# Designing a minibinder against nucleoside 2-deoxyribosyltransferase

Our target was a bacterial nucleoside 2-deoxyribosyltransferase.

Target sequence: MQSNRPRKKIITICSSAAFYKDVIEIEKELKKLGFKVKIPKTANKMRKANNFDVNFYKTWFNNKADYNIKRQLMKDHFNKVIEADAILVLNKEKNGVAGYIGGNGLMEMTIAFHYKKPIFIYDSISDDLNIAEEVYGLNPIFINKDLNLIAEKLNSRIKTKKSA

Starting binder: GSDDDDDSSLIFSSKEEALDFMKNFDPDKADPSDPKIQKNAMKFFRYFMKYGGTGEGSEEAFAFFMKNLDFFMIFFEKIN

Predicted starting complex, target first:
């Protein structure tokens, strides 16, 4: 039996840190569509500090001991993927590659695939993406920047009044 | 070089080959920047994606991935 107020479906956003400013905007749009949204911990820190400089937060490239921090951030976000009803991979152009998805994104998509979570990808990917075959192999749904498609797919159909 | 010698072999040819890769993988010896290591790691992911969605062997592949997160963190940074 459903409650008086149905549980909001949870969307976890997965993204390259280069796009975390956009993650904040997409989070707002998904919430307006009625979703609970989980975002990367570092994206939330960037918003609170009003500082979206990726290099300020990714210290493990300059100090190998800081990969312990990266591992914990990855585990935390894997848990958000597992807890979600679906994931949204927020991809954009990066360094001339349209629809860039990084290795962290591929790992999060793999976790989602393993747990049978629907995988939505915000924009198409380029043939120049070196992991394109792996991305396609994880059976994602490309939404062409249309967040309403997520709502349609997760609710199975557009609600209408029913006299049953 | 040897890193250019097998473009046609993008996936493991059998489940036994994939299991042997996982069983013999030593994260302390595997350099994620080594192209030969990268090729085999990507073969693992392609095999997992092709067969792991059926539930057959997917728990082993998931456990291997989680056990070797330090390697895969660096591996995916290097190939992108």
């Amino acid at each position: 039996m459903q409650s008086n107020r149905p549980r909001k479906k949870i969307i976890t956003i997965c993204s390259s840190a280069a796009f975390y400013k956009d993650v904040i905007e997409i989070e707002k749009e998904l919430k307006k569509l009625g979703f609970k949204v989980k975002i990367p911990k570092t994206a939330n820190k960037m918003r609170k500090a009003n500082n979206f400089d990726v290099n300020f937060y990714k210290t493990w490239f300059n100090n190998k001991a800081d990969y312990n921090i990266k591992r914990q951030l990855m585990k935390d976000h894997f848990n958000k993927v597992i807890e979600a009803d679906a994931i949204l991979v927020l991809n954009k152009e990066k360094n001339g590659v349209a629809g860039y998805i990084g290795g962290n994104g591929l790992m999060e998509m793999t976790i989602a695939f393993h747990y049978k979570k629907p995988i939505f990808i915000y924009d198409s990917i380029s043939d120049d993406l070196n992991i394109a075959e792996e991305v396609y192999g994880l059976n994602p749904i490309f939404i062409n920047k249309d967040l309403n498609l997520i709502a349609e797919k997760l609710n199975s159909r557009i609600k209408t009044k029913k006299s049953a | 070089g040897s890193d250019d010698d097998d473009d046609s072999s993008l996936i493991f040819s059998s489940k036994e080959e994939a299991l042997d890769f996982m069983k013999n993988f030593d994260p302390d010896k595997a350099d994620p920047s080594d192209p030969k290591i990268q090729k085999n790691a990507m073969k693992f992911f392609r095999y997992f994606m092709k067969y792991g969605g059926t539930g057959e062997g997917s728990e082993e592949a998931f456990a291997f991935f989680m056990k070797n997160l330090d390697f895969f963190m660096i591996f995916f940074e290097k190939i992108n």

Every structure and effect you will hear about came from a computer prediction of how the two proteins meet, not from measurement.

## 1. Position 72

We began by swapping the binder's phenylalanine 72 to arginine, which the calculation disfavored. This fourth-helix residue had only grazed the target's Met107, yet with arginine there the model could not place the binder reliably. Perhaps a charge sat badly beside that greasy side chain, or the ring helped hold the binder's own fold together.

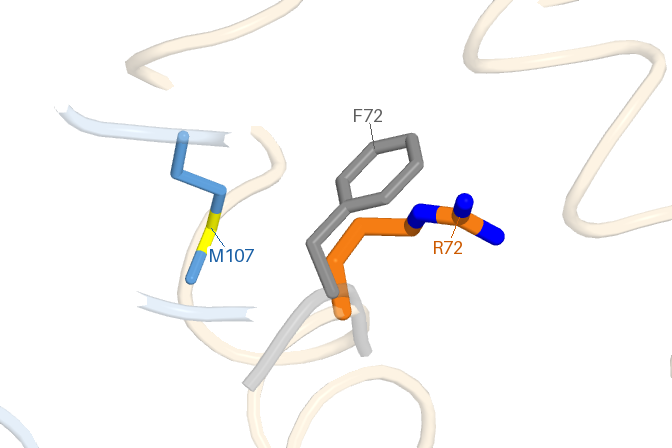
Phenylalanine 72 to arginine beside target Met107, with the old side chain gray, the new one orange and the target's residues blue. Throughout, dashed lines are the polar contacts of just the one model drawn; some don't hold up in repeat predictions, and the text doesn't count them.

## 2. Position 76

One turn along that helix, phenylalanine 76 to glutamate also underperformed in silico. The ring had rested on the target's Gly103, Leu106 and Met107, while the variant found no dependable pose. A nonpolar patch like this offers little to repay burying a carboxylate, which probably explains the loss.

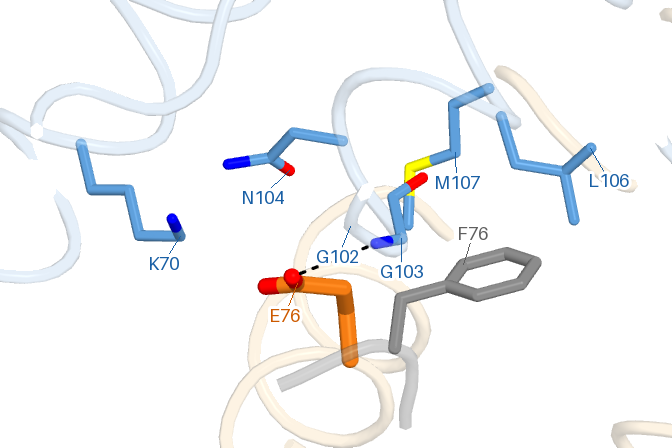
Phenylalanine 76 to glutamate, with target residues including Gly103, Leu106 and Met107.

## 3. Position 70

Swapping the binder's aspartate 70 to glutamate left the prediction about the same. The longer acid kept the salt bridge to target Arg71 but no longer packed against it. Elsewhere, contacts gained at the binder's tail came alongside losses, including the salt bridge to target Lys70. Either acid seemed to serve, and the starting design remained the parent sequence.

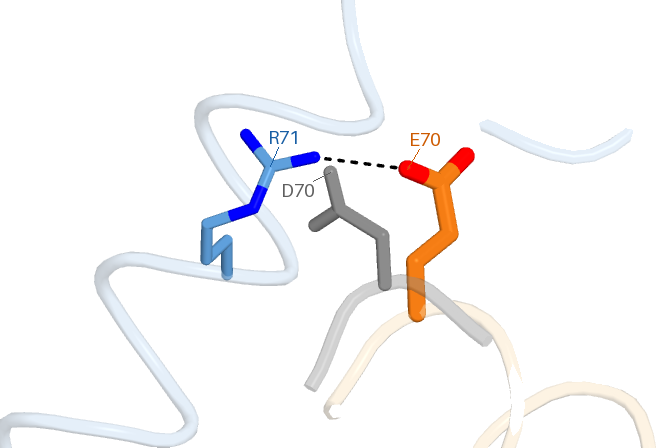
Aspartate 70 to glutamate beside target Arg71.

## 4. Positions 69 and 76

Next came leucine 69 to phenylalanine with phenylalanine 76 to tyrosine, a pair computed to be unfavorable. The binder's Leu69 had nestled against target Met74, Lys75 and Phe78, and the variant's placement was uncertain. A bulkier ring might have crowded that spot, or the tyrosine hydroxyl might have lacked a partner. This round could not tell us which.

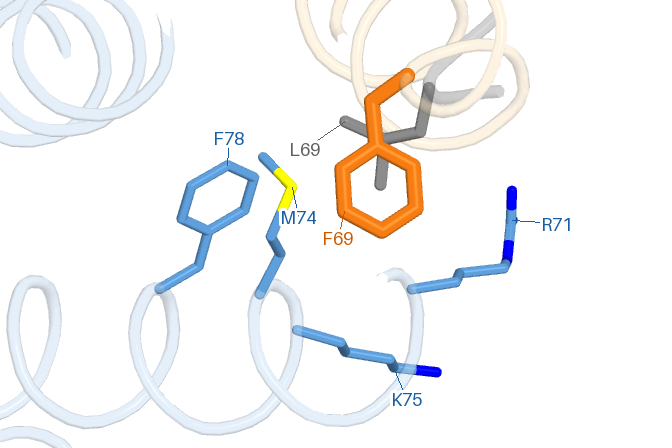
Leucine 69 to phenylalanine among target Arg71, Met74, Lys75 and Phe78.

## 5. Positions 46, 69 and 73

What about arginine 46 to methionine, leucine 69 to glutamate and methionine 73 to tyrosine? By the model, this variant was less likely to bind, and it had no trustworthy pose. Arg46, in the binder's second helix, had formed a salt bridge with target Glu134, which methionine cannot do. The other swaps put a charge into a greasy contact and a rigid ring where flexible Met73 had lain along target Tyr67, Lys70, Arg71 and Met74. Any of these could have hurt.

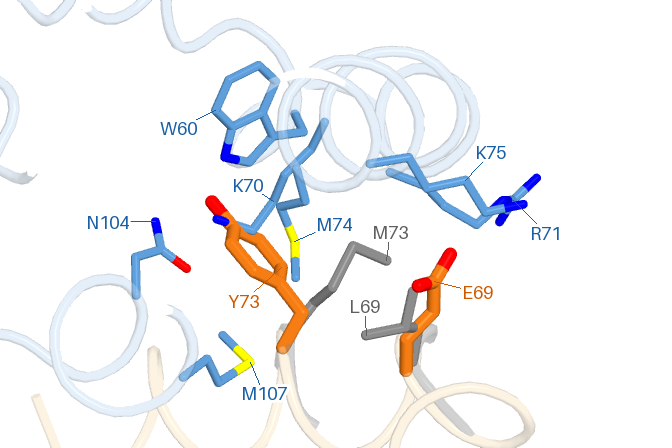
Methionine 73 to tyrosine and leucine 69 to glutamate, laid onto the earlier design's pose, near target Lys70, Arg71, Met74 and Lys75.

## 6. Positions 49, 72, 76 and 77

This round combined methionine 49 to phenylalanine, phenylalanine 72 to serine, phenylalanine 76 to tyrosine and glutamate 77 to phenylalanine, for a predicted loss. The binder's Met49 had touched target Glu134 and Leu138, and its Glu77 had lain against target Phe61 while pairing with Lys70. The swaps removed that charge and altered both rings near target Met107. With no settled pose, we could not apportion blame.

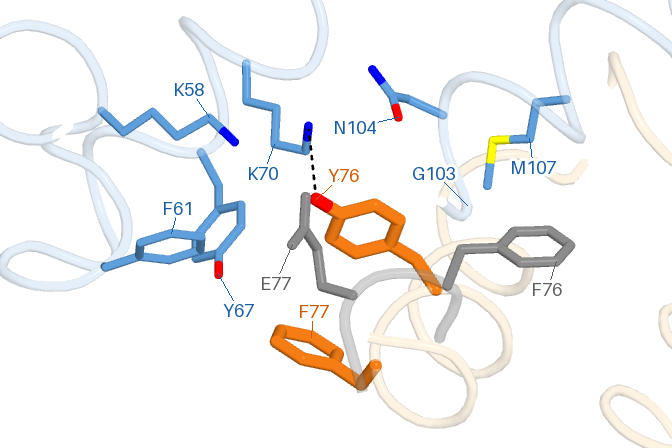
Phenylalanine 76 to tyrosine and glutamate 77 to phenylalanine, near target Phe61, Lys70, Gly103 and Met107.

## 7. Position 72 again

Phenylalanine 72 to glutamine underperformed in silico. The light touch on target Met107 again gave way to an uncertain pose. Glutamine is neutral, so charge alone was unlikely to explain the arginine result. The position seemed to need a large hydrophobic group, possibly to support the binder itself.

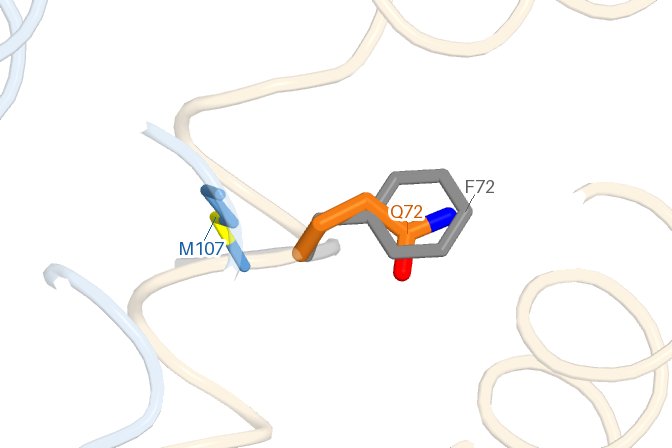
Phenylalanine 72 to glutamine beside target Met107.

## 8. Position 74

The binder's isoleucine 74 to methionine was favored by the calculation. Isoleucine had made no lasting contact from this fourth-helix position, whereas methionine reached the target's Tyr67. Its longer, flexible chain plausibly suited that aromatic ring. This variant became the parent sequence.

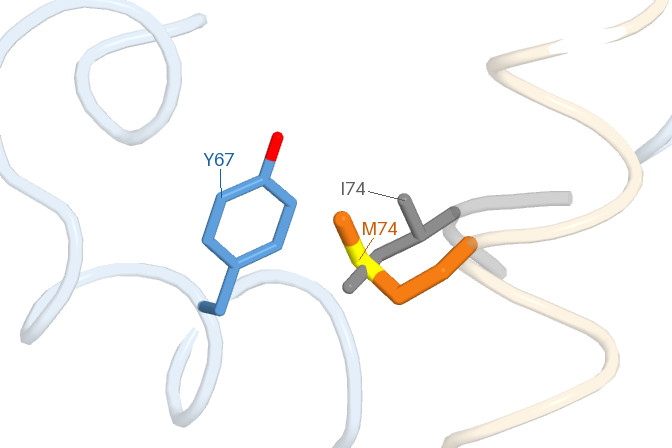
Isoleucine 74 to methionine beside target Tyr67.

## 9. Positions 62 and 77

Phenylalanine 62 to valine with glutamate 77 to lysine produced a large predicted loss. Phe62, in the binder's third helix, had covered target Ile111, His114 and Tyr115, probably too broad a surface for valine. The new lysine, meanwhile, replaced the acidic partner of target Lys70 with a like charge. No reliable pose emerged, and either swap could have been responsible.

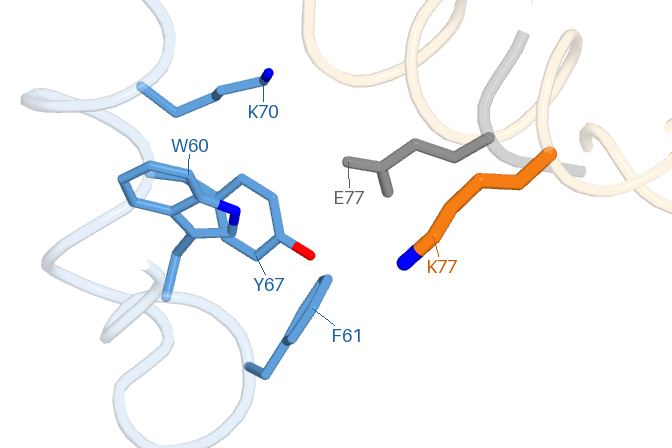
Glutamate 77 to lysine near target Trp60, Phe61, Tyr67 and Lys70.

## 10. Positions 58, 66, 69 and 80

Together, serine 58 to aspartate, methionine 66 to phenylalanine, leucine 69 to tryptophan and asparagine 80 to phenylalanine were strongly disfavored. The binder's Ser58 and Asn80 had only brushed the target, but its Met66 and Leu69 had both leaned on target Phe78. Two big rings may have overfilled that space, though the model gave no firm pose in which to check.

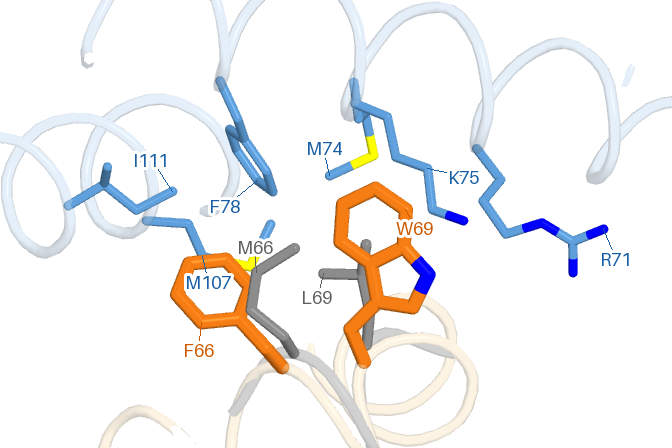
Leucine 69 to tryptophan and methionine 66 to phenylalanine, near target Met74, Phe78, Met107 and Ile111.

## 11. Positions 49, 58, 69 and 73

Methionine 49 to isoleucine, serine 58 to alanine, leucine 69 to isoleucine and methionine 73 to serine outperformed the parent sequence in silico. Ile49 added target Gly137 to its predecessor's contacts, while Ala58 still just skimmed target His114. Ile69 kept target Phe78 but traded Met74 and Lys75 for Met107. Ser73 gave up much of methionine's packing and formed a hydrogen bond to target Lys70.

Neighboring contacts shifted both ways, so compact side chains may have let the helices settle differently. No single swap could take the credit, and all four were carried forward.

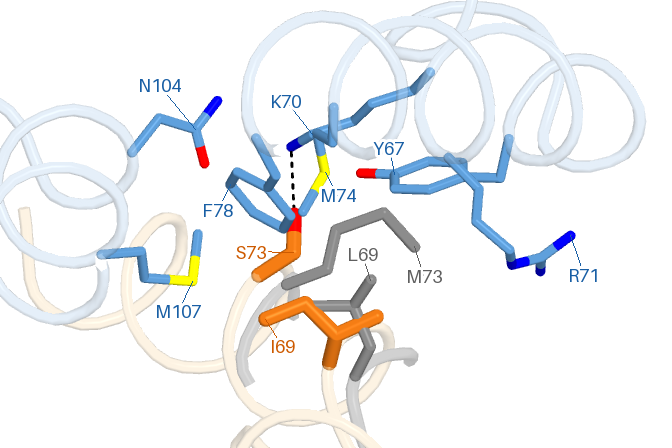
Methionine 73 to serine and leucine 69 to isoleucine, near target Lys70, Met74, Phe78 and Met107.

## 12. Positions 45, 69 and 76

Phenylalanine 45 to leucine, isoleucine 69 to valine and phenylalanine 76 to tyrosine were jointly computed to be unfavorable. In the second helix, Leu45 kept target Glu134 but lost Leu106 and Thr110. Val69 added target Met74, and Tyr76 touched the same residues as before. The lost packing at 45 was the visible suspect, although tyrosine 76 had now appeared in three losing variants, never alone.

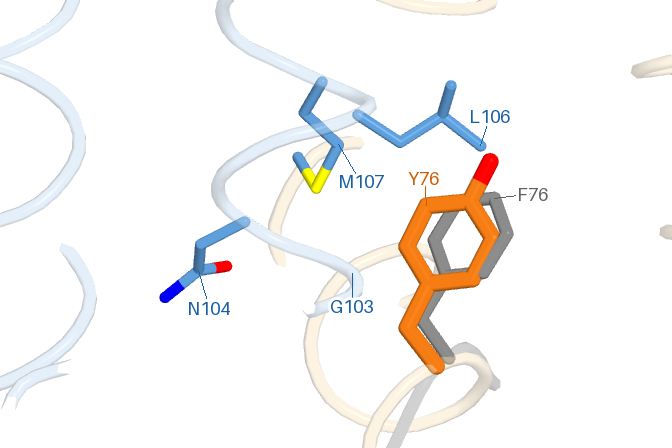
Phenylalanine 76 to tyrosine against target Gly103, Asn104, Leu106 and Met107.

## 13. Positions 10 and 53

Turning to the binder's loops, leucine 10 to arginine with glycine 53 to proline gave a predicted gain. Leu10 had had no steady partner, but arginine formed a salt bridge with target Glu133. Proline settled against target Phe113, which glycine had hardly reached, and may also have stiffened its loop. Both swaps joined the parent sequence, their separate contributions unknown.

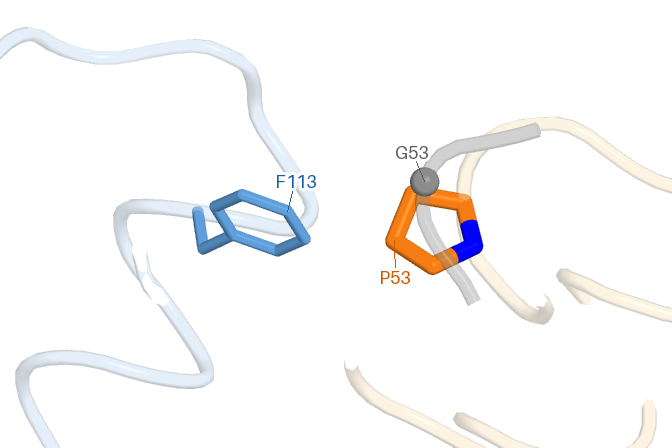
Glycine 53 to proline beside target Phe113.

## 14. Positions 54 and 78

With threonine 54 to aspartate and lysine 78 to alanine, the binder was far more likely to bind, by the model. Thr54 had made no stable contact, whereas aspartate paired with target Lys116. Next door, Pro53 gained packing on target His114 and Lys116, and the binder's Arg46 picked up target Glu133. Binder position 78 had no steady contact before or after. The new salt bridge was the natural explanation, but it was not tested alone. Both swaps were kept.

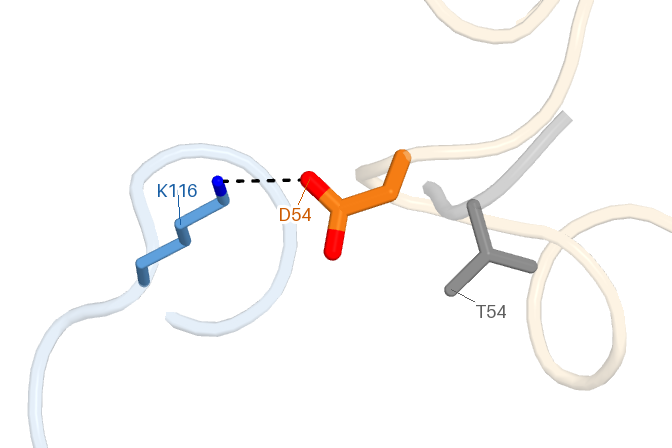
Threonine 54 to aspartate beside target Lys116.

## 15. Positions 15, 72 and 77

The calculation favored the combination of lysine 15 to leucine, phenylalanine 72 to tryptophan and glutamate 77 to aspartate. Trp72 stayed on target Met107, consistent with a preference for a large hydrophobic ring. Glu77 had by now lost its steady contacts, and aspartate restored the salt bridge to target Lys70. Position 15, in the first helix, engaged the target in neither form, so contacts told us nothing about its role. Despite some lost packing elsewhere, all three swaps went forward.

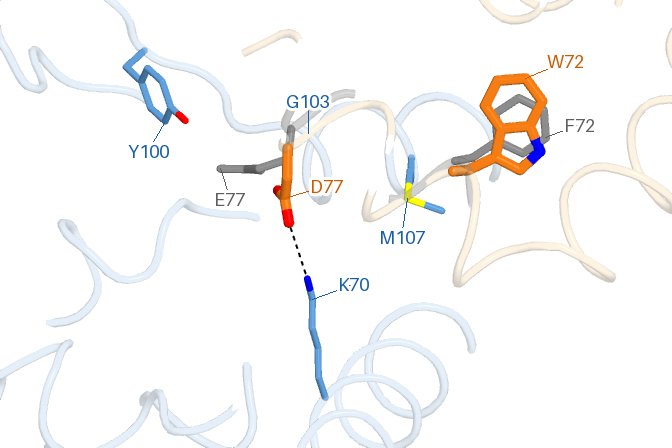
Phenylalanine 72 to tryptophan and glutamate 77 to aspartate, near target Lys70, Tyr100, Gly103 and Met107.

## 16. Positions 59 and 62

Glutamate 59 to lysine with phenylalanine 62 to tryptophan underperformed badly in silico. Glu59, in the third helix, had formed a hydrogen bond with target His114, and lysine found no regular partner. Trp62 kept the same target neighbors as phenylalanine, but the binder's Met66 lost target Ile111 while its Phe48 regained target Thr110. The missing hydrogen bond, the larger ring or both may have been costly.

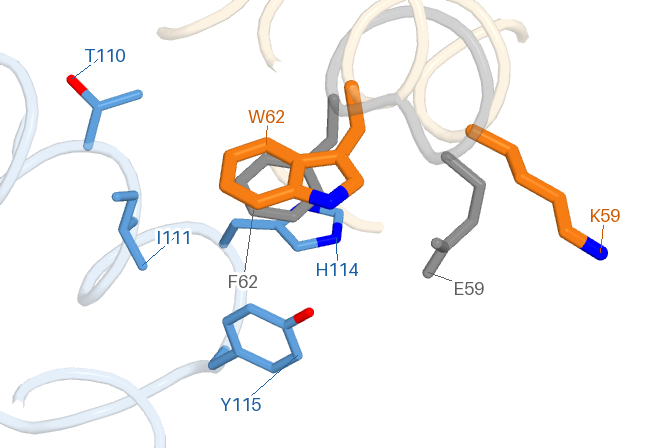
Phenylalanine 62 to tryptophan and glutamate 59 to lysine, near target Thr110, Ile111, His114 and Tyr115.

## What this target wants

The best design came from round 15. It far outperformed the starting binder in silico, with a confidently predicted interface.

Final binder: GSDDDDDSSRIFSSLEEALDFMKNFDPDKADPSDPKIQKNAMKFFRYFIKYGPDGEGAEEAFAFFMKNIDFWSMFFDAIN

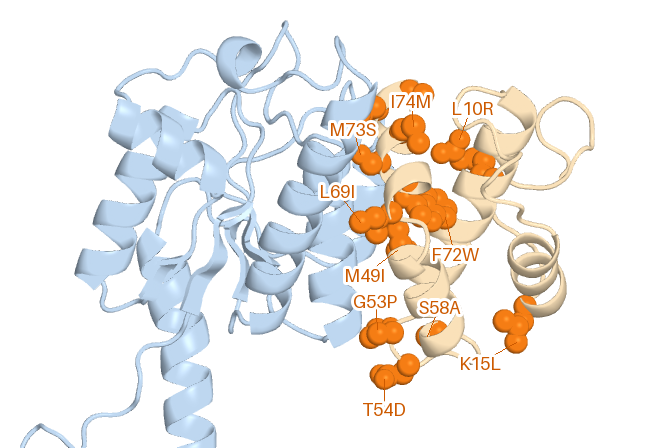
The whole final complex, with the target pale blue, the binder pale orange and the side chains that differ from the start as orange spheres.

So what did the predictions favor? First, a hydrophobic center. The binder's Phe76 and Phe45 covered the target surface from Gly103 to Thr110, with Phe65 alongside, and Phe62 lay on target Ile111, His114 and Tyr115. Position 72 did best with an aromatic ring, though only its lone swaps to arginine and glutamine tested this directly. Isoleucines at 49 and 69, serine at 73 and proline at 53 all arrived in favored combinations. Methionine at 74 helped on its own, although its contact with target Tyr67 was absent from the final model.

Second, they favored matching charges around that center. The binder's arginines at 10 and 46 met target Glu133 and Glu134, while its acids at 54, 70 and 77 met target Lys116, Arg71 and Lys70. Its Glu59 supplied a hydrogen bond to target His114.

The clearest things to avoid were polar replacements at 72 and an acid at 76. On weaker evidence from combined swaps, the predictions also discouraged tyrosine at 76, rings or an acid at 69, a smaller side chain at 45, resizing Phe62, and lysine at 59 or 77.